The surface in question, on a eukaryotic Cu-Zn superoxide dismutase, poses a problem of mixed chemistry. A few aliphatic side chains lie among glycines, polar groups and charged residues, spread over strands and loops. A binder has to displace water from this surface and make up for the hydrogen bonds that the water provided.

The target sequence is: MESGKSTVKAVAVISSADNNVRGSLHFLQHPNGVTHVKGTIFGLKPGLHGFHIHALGDTTNGCNSTGPHFNPLKKDHGAPSDTERHAGDLGNIVAGSDGVAAVSISDRQIPLSGQHSILGRAVVVHADPDDLGKGGHELSKTTGNAGGRIGCGIIGLQSSV

The starting design, a minibinder of 83 residues, is: MIKIKVYPENDGYAINSNPSVKVDGEWYMLAAKPDDGKLKLLLYRLKDKKKLLTIEKEGIEDFETKIKIKGKELKVKVEVERQ

In silico complex, binder last:
């Protein structure tokens, strides 16, 4: 029973232009400052896929209009465990042979309230693995060389029902 | 020791972090995934994102193992955690 504690909940429905990549993600921010991200994404090529919060919940041009990684502190792209990372740098999710990725992430840089809130922004799944800023590619320190944006969703407040 | 967390409850299993290690100037990443009652530990080279190794462990439970990268032995612990 969590009576006496305040939590914030959000949701993103993942979609793609061709309806192949689909799913939903639930966000729960605990009062201790940790945000949990849980859900399931379907239709993925087996293997690793870059997984990031992008700055804009603008899907007027599919996932391409969602802007860069959410980066309020103006840092280079990195792994979730790095001190040098974008706030939105959530690393890779793993799709199995069935094309399904189960997502369970805990992170302190993606709050649902305050100045750096991710509400109204987008979560984006990429075609390729994120090299965590360590691939030595010209894109490693910006996007992780993760390739195209194959699925995304706007992060909105979750219904209590 | 390199630690990887796997969260097996609710809707499946995911990796909260993608730990990385540098060996002889080159970066590698570890990932773990439950699959069909087993834990799979995966090793990737980050410069070309090539999967180099898969280790399978029967059962969804904590385990430790050793991997070799360019002759260097590294200890890895896969931790199954309930959120």
């Amino acid at each position: 029973m969590e009576s006496g504690k305040s939590t914030v909940k959000a949701v993103a429905v993942i979609s793609s232009a061709d309806n192949n990549v689909r799913g939903s993600l639930h966000f729960l921010q605990h009062p201790n400052g940790v945000t949990h991200v849980k859900g399931t994404i379907f239709g993925l090529k087996p293997g690793l896929h870059g997984f990031h919060i992008h700055a804009l919940g603008d899907t007027t041009n599919g996932c391409n209009s969602t802007g860069p990684h959410f980066n309020p502190l103006k840092k280079d792209h990195g792994a979730p465990s790095d001190t040098e990372r974008h706030a939105g740098d959530l690393g890779n999710i793993v799709a199995g042979s069935d094309g399904v990725a189960a997502v369970s992430i805990s992170d302190r840089q993606i709050p649902l309230s305050g100045q750096h809130s991710i509400l109204g922004r987008a979560v984006v799944v990429h075609a390729d693995p994120d090299d965590l800023g360590k691939g030595g590619h010209e894109l490693s320190k910006t996007t992780g060389n993760a390739g195209g944006r194959i699925g995304c969703g706007i992060i909105g407040l979750q219904s209590s029902v | 020791m390199i630690k990887i967390k796997v969260y097996p409850e609710n809707d499946g299993y995911a990796i909260n972090s993608n730990p990385s290690v540098k060996v002889d100037g080159e970066w590698y990443m570890l990932a773990a995934k439950p699959d069909d009652g087993k834990l799979k530990l995966l090793l990737y080279r980050l410069k070309d994102k090539k999967k180099l190794l898969t280790i399978e462990k029967e059962g969804i439970e904590d385990f430790e193992t050793k991997i070799k990268i360019k002759g260097k032995e590294l200890k890895v612990k896969v931790e199954v955690e309930r959120q």

Every structure here is predicted, and every binding outcome is inferred from those predictions, with nothing measured. Each step edits the baseline, the best design so far, and is compared with it.

Step 1 makes K49L on the binder's fifth strand. Lys49 hydrogen-bonds to the backbone of target Pro129 and Asn145 and rests against that proline. The K49L variant is predicted to bind the target less avidly than the baseline, and it is set aside. It has no reliably predicted position on the target, so its contacts cannot be read. A leucine side chain cannot donate hydrogen bonds, and losing those links to the target's loops is the probable cost.

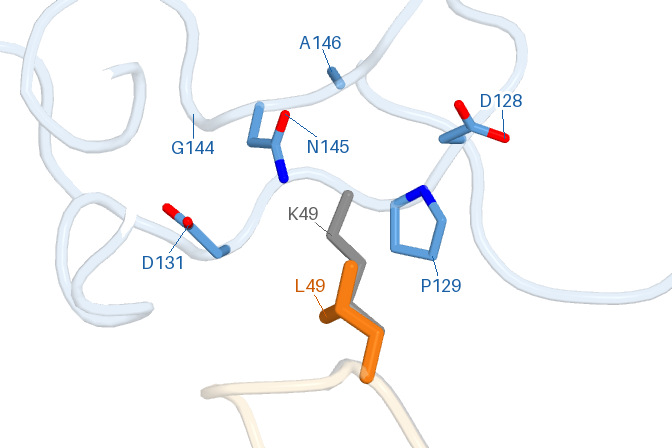
K49L is shown with the old side chain in gray, the new one in orange and target residues, including Pro129, Asp131 and Asn145, in blue. Here and below, any dashes link polar atoms that lie close in one sampled model; only those that persist from model to model count as bonds in the text.

Step 2 combines two loop edits, A14F+L46H. Binder Ala14 lies against target Ala102, Val103 and Ser104, while binder Leu46 meets target Asp131 and Lys134. The predicted consequence of A14F+L46H is that binding worsens, and both edits are dropped. The modelled complex is too uncertain to supply new contacts. Phenylalanine may crowd a space that fits a methyl group, or histidine may be too polar to replace leucine, but the pair does not separate these possibilities.

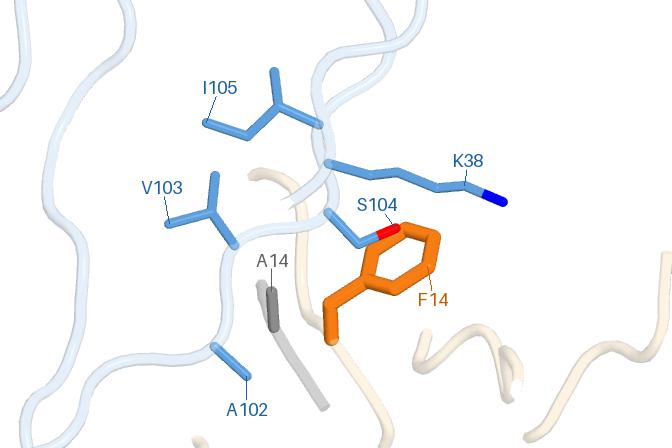
A14F is shown near target Ala102, Val103 and Ser104, with the variant laid onto the earlier design's pose.

Step 3 makes K47L, at a binder loop lysine that only grazes target Gly135. The computed call for K47L is that binding is down, so the lysine stays. No dependable arrangement of the two chains emerges, and so faint a contact does not explain the loss. One possibility is that a positive charge is useful near the target's acidic stretch of Asp128, Asp130 and Asp131.

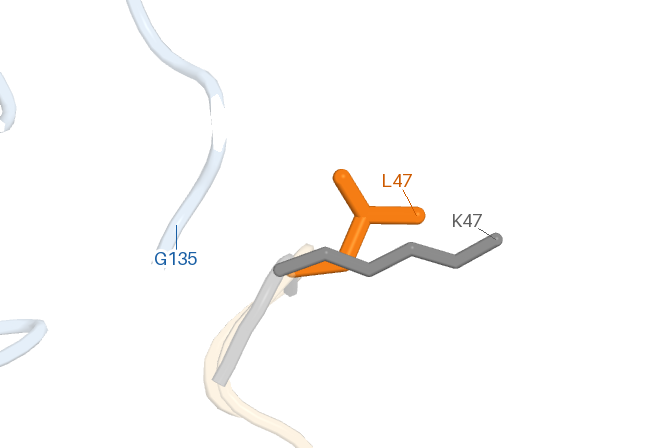
K47L is shown beside target Gly135.

Step 4 makes N18T+W27Q. Binder Asn18, in a loop, hydrogen-bonds to the backbone of target Asn92, and binder Trp27, on the third strand, leans on target Lys134. On evaluation, this binder is predicted to bind more weakly than the baseline, and it is not kept. Its placement on the target is unresolved. Either the loss of the asparagine amide or the loss of the broad indole ring could be responsible.

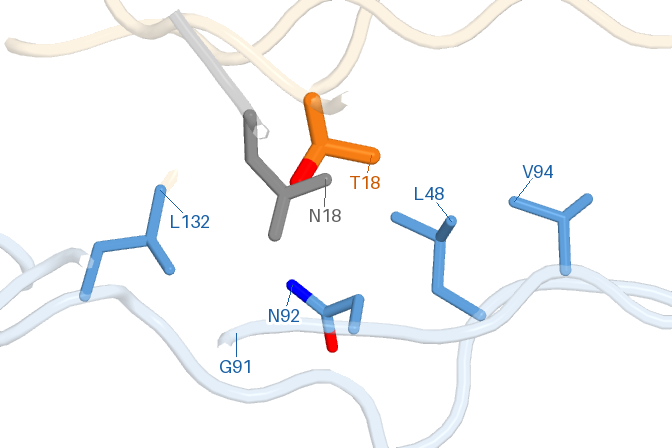
N18T is shown among target Leu48, Gly91, Asn92, Val94 and Leu132.

Step 5 makes L46Q alone, replacing the binder leucine that sits against target Asp131 and Lys134. Once L46Q is made, the modelled interaction with the target is undermined, and the starting design remains the baseline. The new contacts are again too uncertain to describe. Charged residues have hydrocarbon stems, and leucine probably covers those of Asp131 and Lys134 better than a flexible, polar glutamine can.

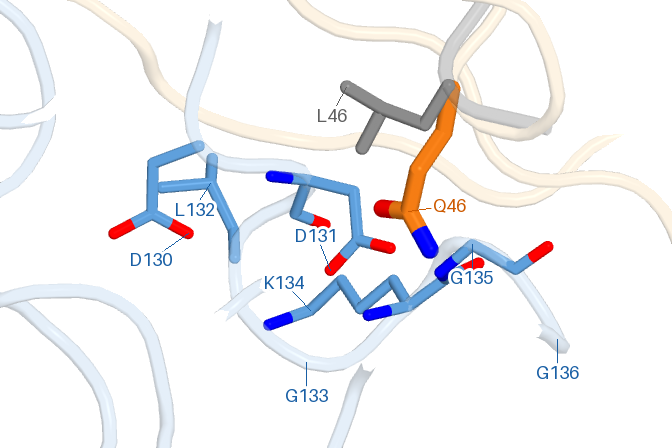
L46Q is shown by the target segment from Asp130 to Gly136, with the variant laid onto the earlier design's pose.

Step 6 makes I15Y in a binder loop, where Ile15 just brushes target Val94. The I15Y variant is expected to bind about as well as the baseline, which stays unchanged. The tyrosine makes an equally marginal contact, now with target Ser106. Neither side chain seems to bury enough surface for the difference in size to matter.

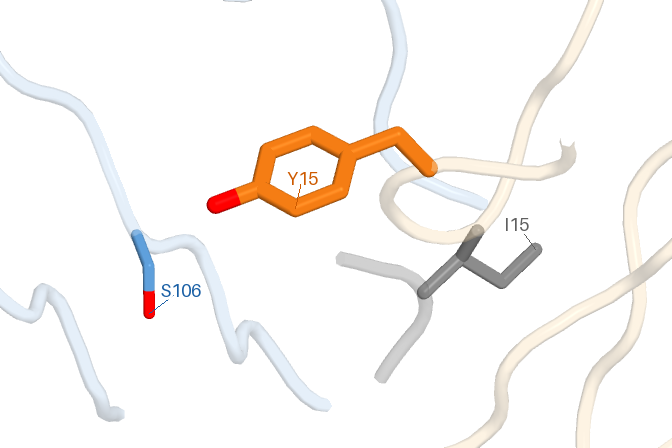
I15Y is shown near target Ser106, with the old binder laid onto the new pose.

Step 7 makes D11E at a binder loop position with no consistent target contact. For D11E, the prediction is that binding holds, and the edit is not carried forward. Glu11 also finds no steady partner, and elsewhere binder Asn16 loses its contact with target Ile105 at no evident cost. Keeping the charge and adding one methylene outside the interface plausibly changes little.

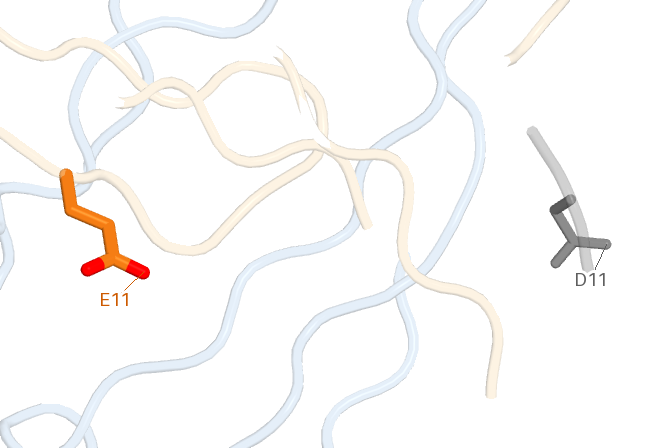
D11E is shown with the old binder laid onto the new pose and no target residue close enough to draw.

Step 8 makes Y13E in the same loop, where binder Tyr13 has only a glancing contact with target Ala102. The computed call for Y13E is that binding is up, and this variant becomes the baseline. Glu13 has no steady contact of its own, but the binder shifts on the target and its Asn16 comes to rest against target Pro80. The benefit may come from this repositioning, although the contacts do not show why the edit brings it about.

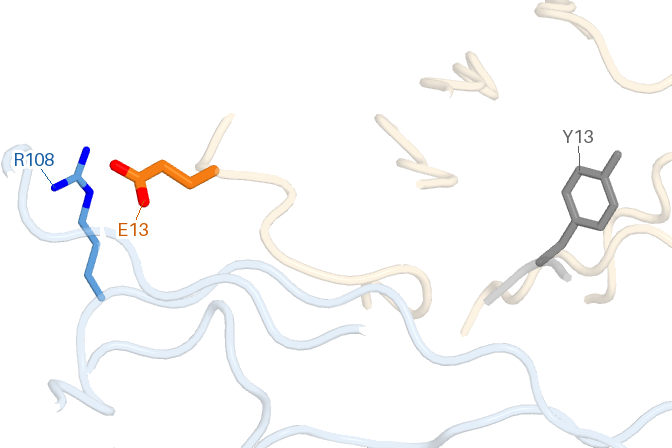
Y13E is shown with target Arg108, the old binder being laid onto the new pose.

Step 9 makes A31S on the third strand, where binder Ala31 lightly touches target Leu48 and Val94. On evaluation, the A31S binder is expected to bind more weakly than the baseline, so alanine is retained. Ser31 has the same light contacts. Both neighbours are aliphatic, which suggests that the added hydroxyl gives up some water without gaining a hydrogen-bond partner.

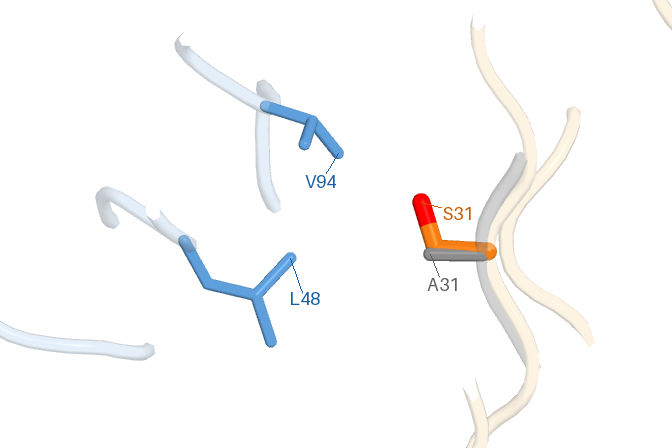
A31S is shown with target Leu48 and Val94.

Step 10 makes N18T alone. In this baseline, binder Asn18 lies against target Asn92 and hydrogen-bonds to its backbone. Once N18T is made, the predicted interaction is preserved, and the baseline keeps its asparagine. Thr18 only skims target Asn92 and Leu132, so the hydrogen bond appears dispensable here. That points toward W27Q as the costlier edit in step 4, though the baseline has changed in between.

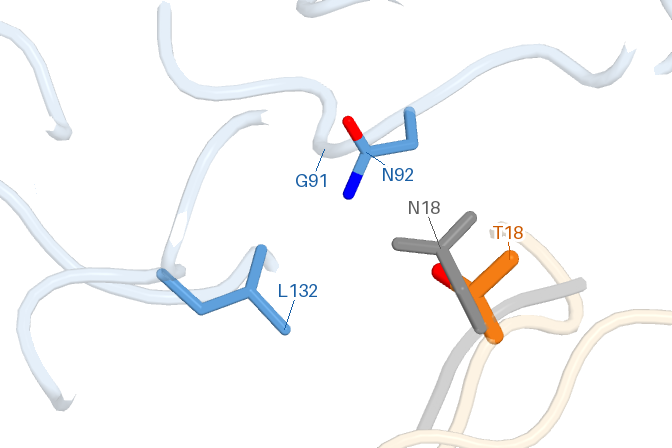
N18T is shown with target Gly91, Asn92 and Leu132.

Step 11 makes K33F on the third strand, where binder Lys33 lies across target Val94 and Gly96. The K33F variant is predicted to bind more avidly than the baseline, and the edit is carried forward with Y13E. Phe33 covers the same two residues. Binder Ala31 now sits against target Leu48, and binder Asp35 reaches target Gly96 while coming near the like charge of target Asp98. Binder Asn16 leaves target Pro80. A valine beside a glycine offers a shallow, largely nonpolar patch, which probably suits a flat ring better than a charged chain.

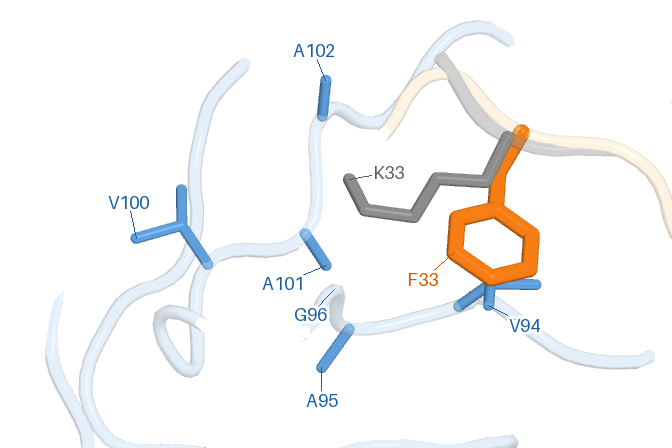
K33F is shown with target Val94, Ala95 and Gly96 and the nearby Val100 to Ala102.

Step 12 makes L46M, with binder Leu46 still against target Asp131 and Lys134. The predicted consequence of L46M is that binding worsens, and leucine stays. Met46 keeps both contacts, while a hydrogen bond from binder Gln83 to target Lys38 disappears elsewhere. Since methionine is also nonpolar, this result and the glutamine result together suggest that leucine's compact, branched shape matters along with its hydrophobicity.

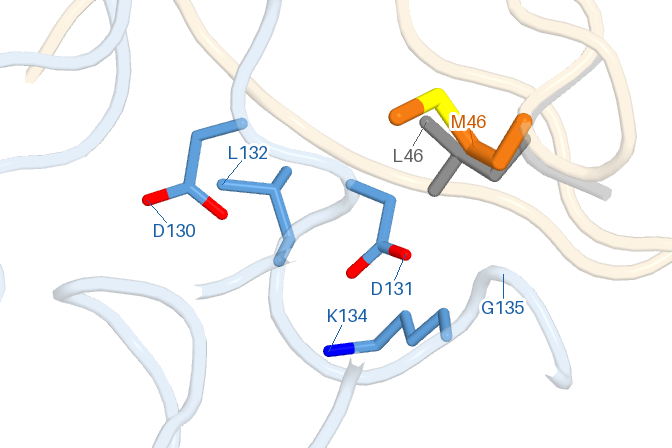
L46M is shown with target Asp130, Asp131, Leu132, Lys134 and Gly135.

Step 13 makes A14N. In the current baseline, binder Ala14 no longer has a steady contact with the target. The computed call for A14N is that binding is flat, and the edit is not adopted. Asn14 likewise has no regular partner, so a small polar group here presumably just stays in water.

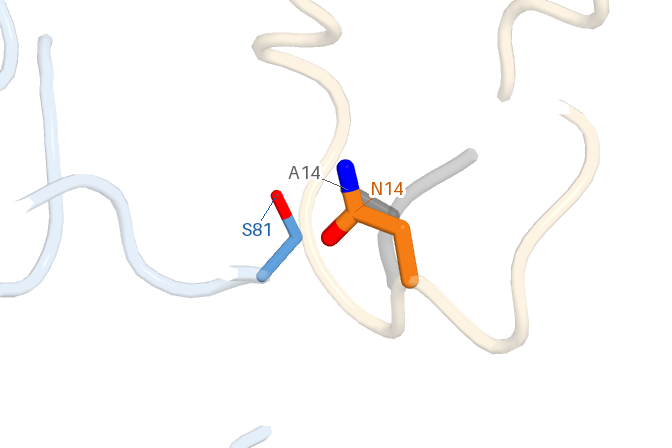
A14N is shown near target Ser81.

Step 14 makes I15S+P34E. Neither binder Ile15, in its loop, nor binder Pro34, on the third strand, touches the target consistently. On evaluation, this binder is predicted to bind more strongly than the baseline and replaces it, with both edits kept. Neither new residue makes a steady contact. Binder Asn18 gains close contact with target Asn92, while binder Met29 and Ala31 draw away from target Leu48. These changes do not readily explain the gain. Removing an exposed hydrophobic group or freeing a strand of proline could help, but neither edit can be credited alone.

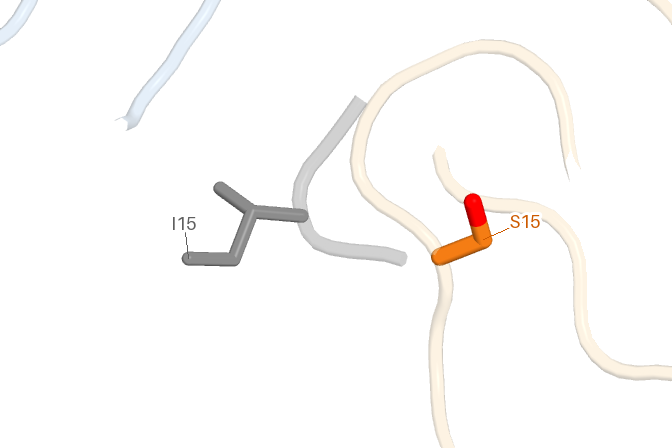
I15S is shown with the old binder laid onto the new pose and no target residue near enough to appear.

Step 15 makes W27E, replacing the binder tryptophan that leans on target Lys134. Once W27E is made, the modelled interaction is undermined, and the edit is discarded. Glu27 still touches Lys134, and binder Met29 and Ala31 return to target Leu48. An acid beside a lysine looks attractive, yet no salt bridge appears. The indole probably offers more, through a broad face for the lysine's hydrocarbon chain and perhaps a cation–π interaction. That reading also fits the variant carrying glutamine here.

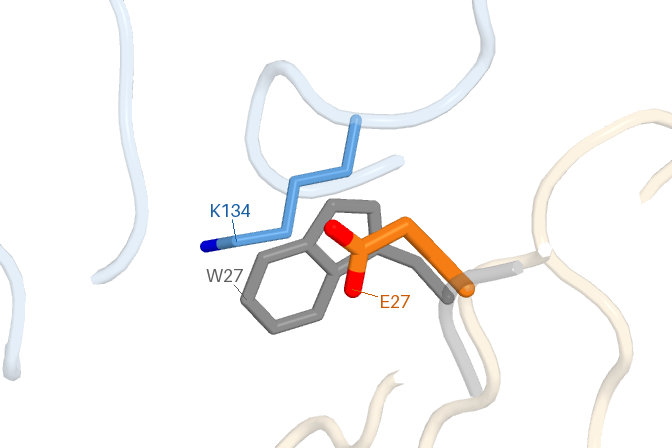
W27E is shown beside target Lys134.

Step 16 makes K49Y. Binder Lys49 rests against target Pro129 and Asn145 and hydrogen-bonds to the backbone of each. The K49Y variant is expected to bind far less avidly than the baseline, and it is rejected. Tyr49 keeps the bond and contact with Pro129 and touches target Asp131, but loses Asn145. Binder Met29 regains target Leu48. As with leucine, the likely deficit is the ammonium group, which can donate to two backbone carbonyls at once and complements the nearby aspartates.

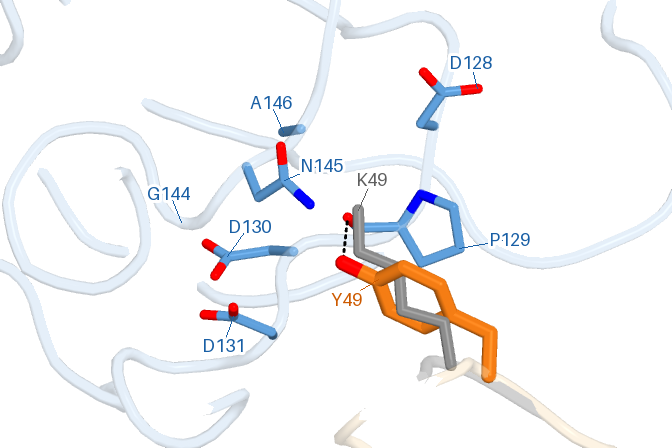
K49Y is shown with target Asp128 to Asp131 and Gly144 to Ala146.

Step 17 makes E13Y, restoring the original residue where binder Glu13 has no steady contact. For E13Y, the prediction is that binding holds, and the baseline keeps glutamate. Tyr13 now brushes target Ser81, whereas in the starting design it grazes target Ala102. The advantage seen in step 8 therefore seems to depend on the surrounding sequence and pose.

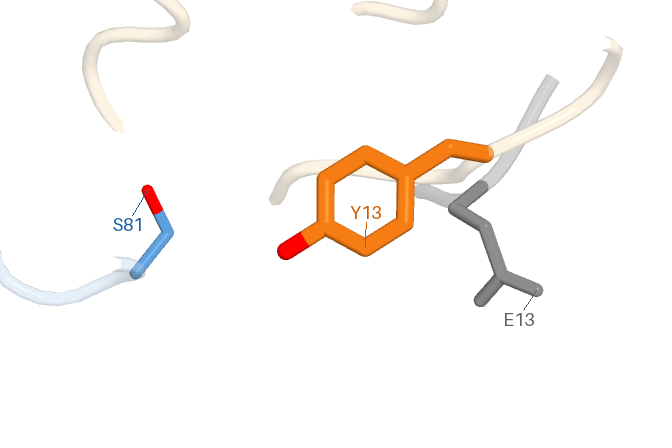
E13Y is shown near target Ser81.

Step 18 makes N18D+K47F. Binder Asn18 touches target Asn92 and bonds to its backbone, and binder Lys47 grazes target Gly135. The computed call for N18D+K47F is that binding is sharply down, and neither edit is kept. Asp18 leaves Asn92 for target Pro80, Phe47 still only grazes Gly135, and binder Met29 meets target Leu48 again. Because threonine is tolerated at position 18, the lost hydrogen bond is unlikely to be the whole cause. Both edits make the binder more negative near an acidic target loop, a plausible liability, but their shares cannot be separated.

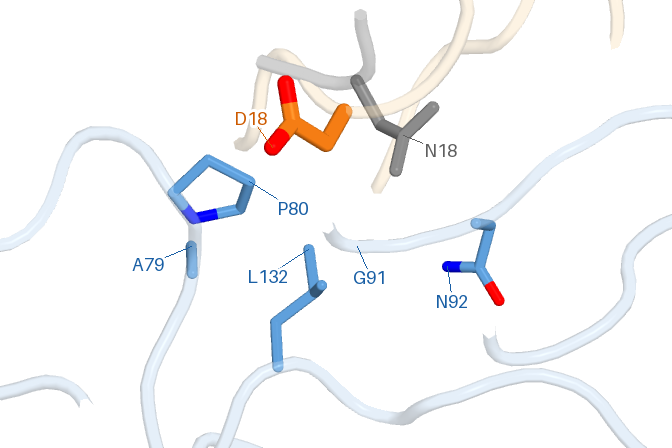
N18D is shown with target Ala79, Pro80, Gly91, Asn92 and Leu132.

The best design overall comes from step 14 and carries Y13E+I15S+K33F+P34E. Its interface is modelled with confidence, and it is predicted to bind far better than the starting design.

Its sequence is: MIKIKVYPENDGEASNSNPSVKVDGEWYMLAAFEDDGKLKLLLYRLKDKKKLLTIEKEGIEDFETKIKIKGKELKVKVEVERQ

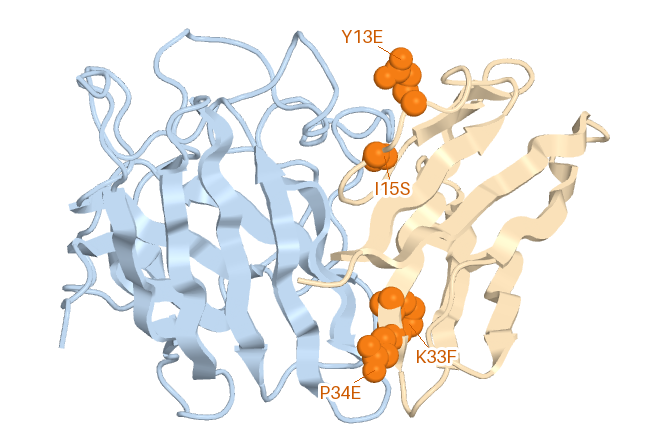
The whole final complex is shown with the target in pale blue, the binder in pale orange and the side chains that differ from the start as orange spheres.

The predictions favor a binder that holds the target loop from Asp128 to Gly135 with three kinds of side chain. Lysine at binder position 49 bridges the backbones of target Pro129 and Asn145, branched leucine at 46 covers target Asp131, Leu132 and Lys134, and tryptophan at 27 lies against that same lysine. On the target's strands, they favor an aromatic ring at binder position 33 over Val94 and Gly96, and a small nonpolar residue at binder position 31. Binder Met1, Ser20, Met29, Asp35 and Tyr44 also contact the target, with Asp35 hydrogen-bonding to target Ser97, but no edit tests them.

Binder position 18 accepts either asparagine or threonine, and positions 11 and 13 to 15 allow some variety, with any gains there apparently indirect. The predictions disfavor replacing binder Lys47 or Lys49 with a hydrophobic residue, putting polar groups at 27, 31 or 46, and exchanging Leu46 even for methionine. They also caution against trading broad packing for an opposite charge simply because the target residue is charged.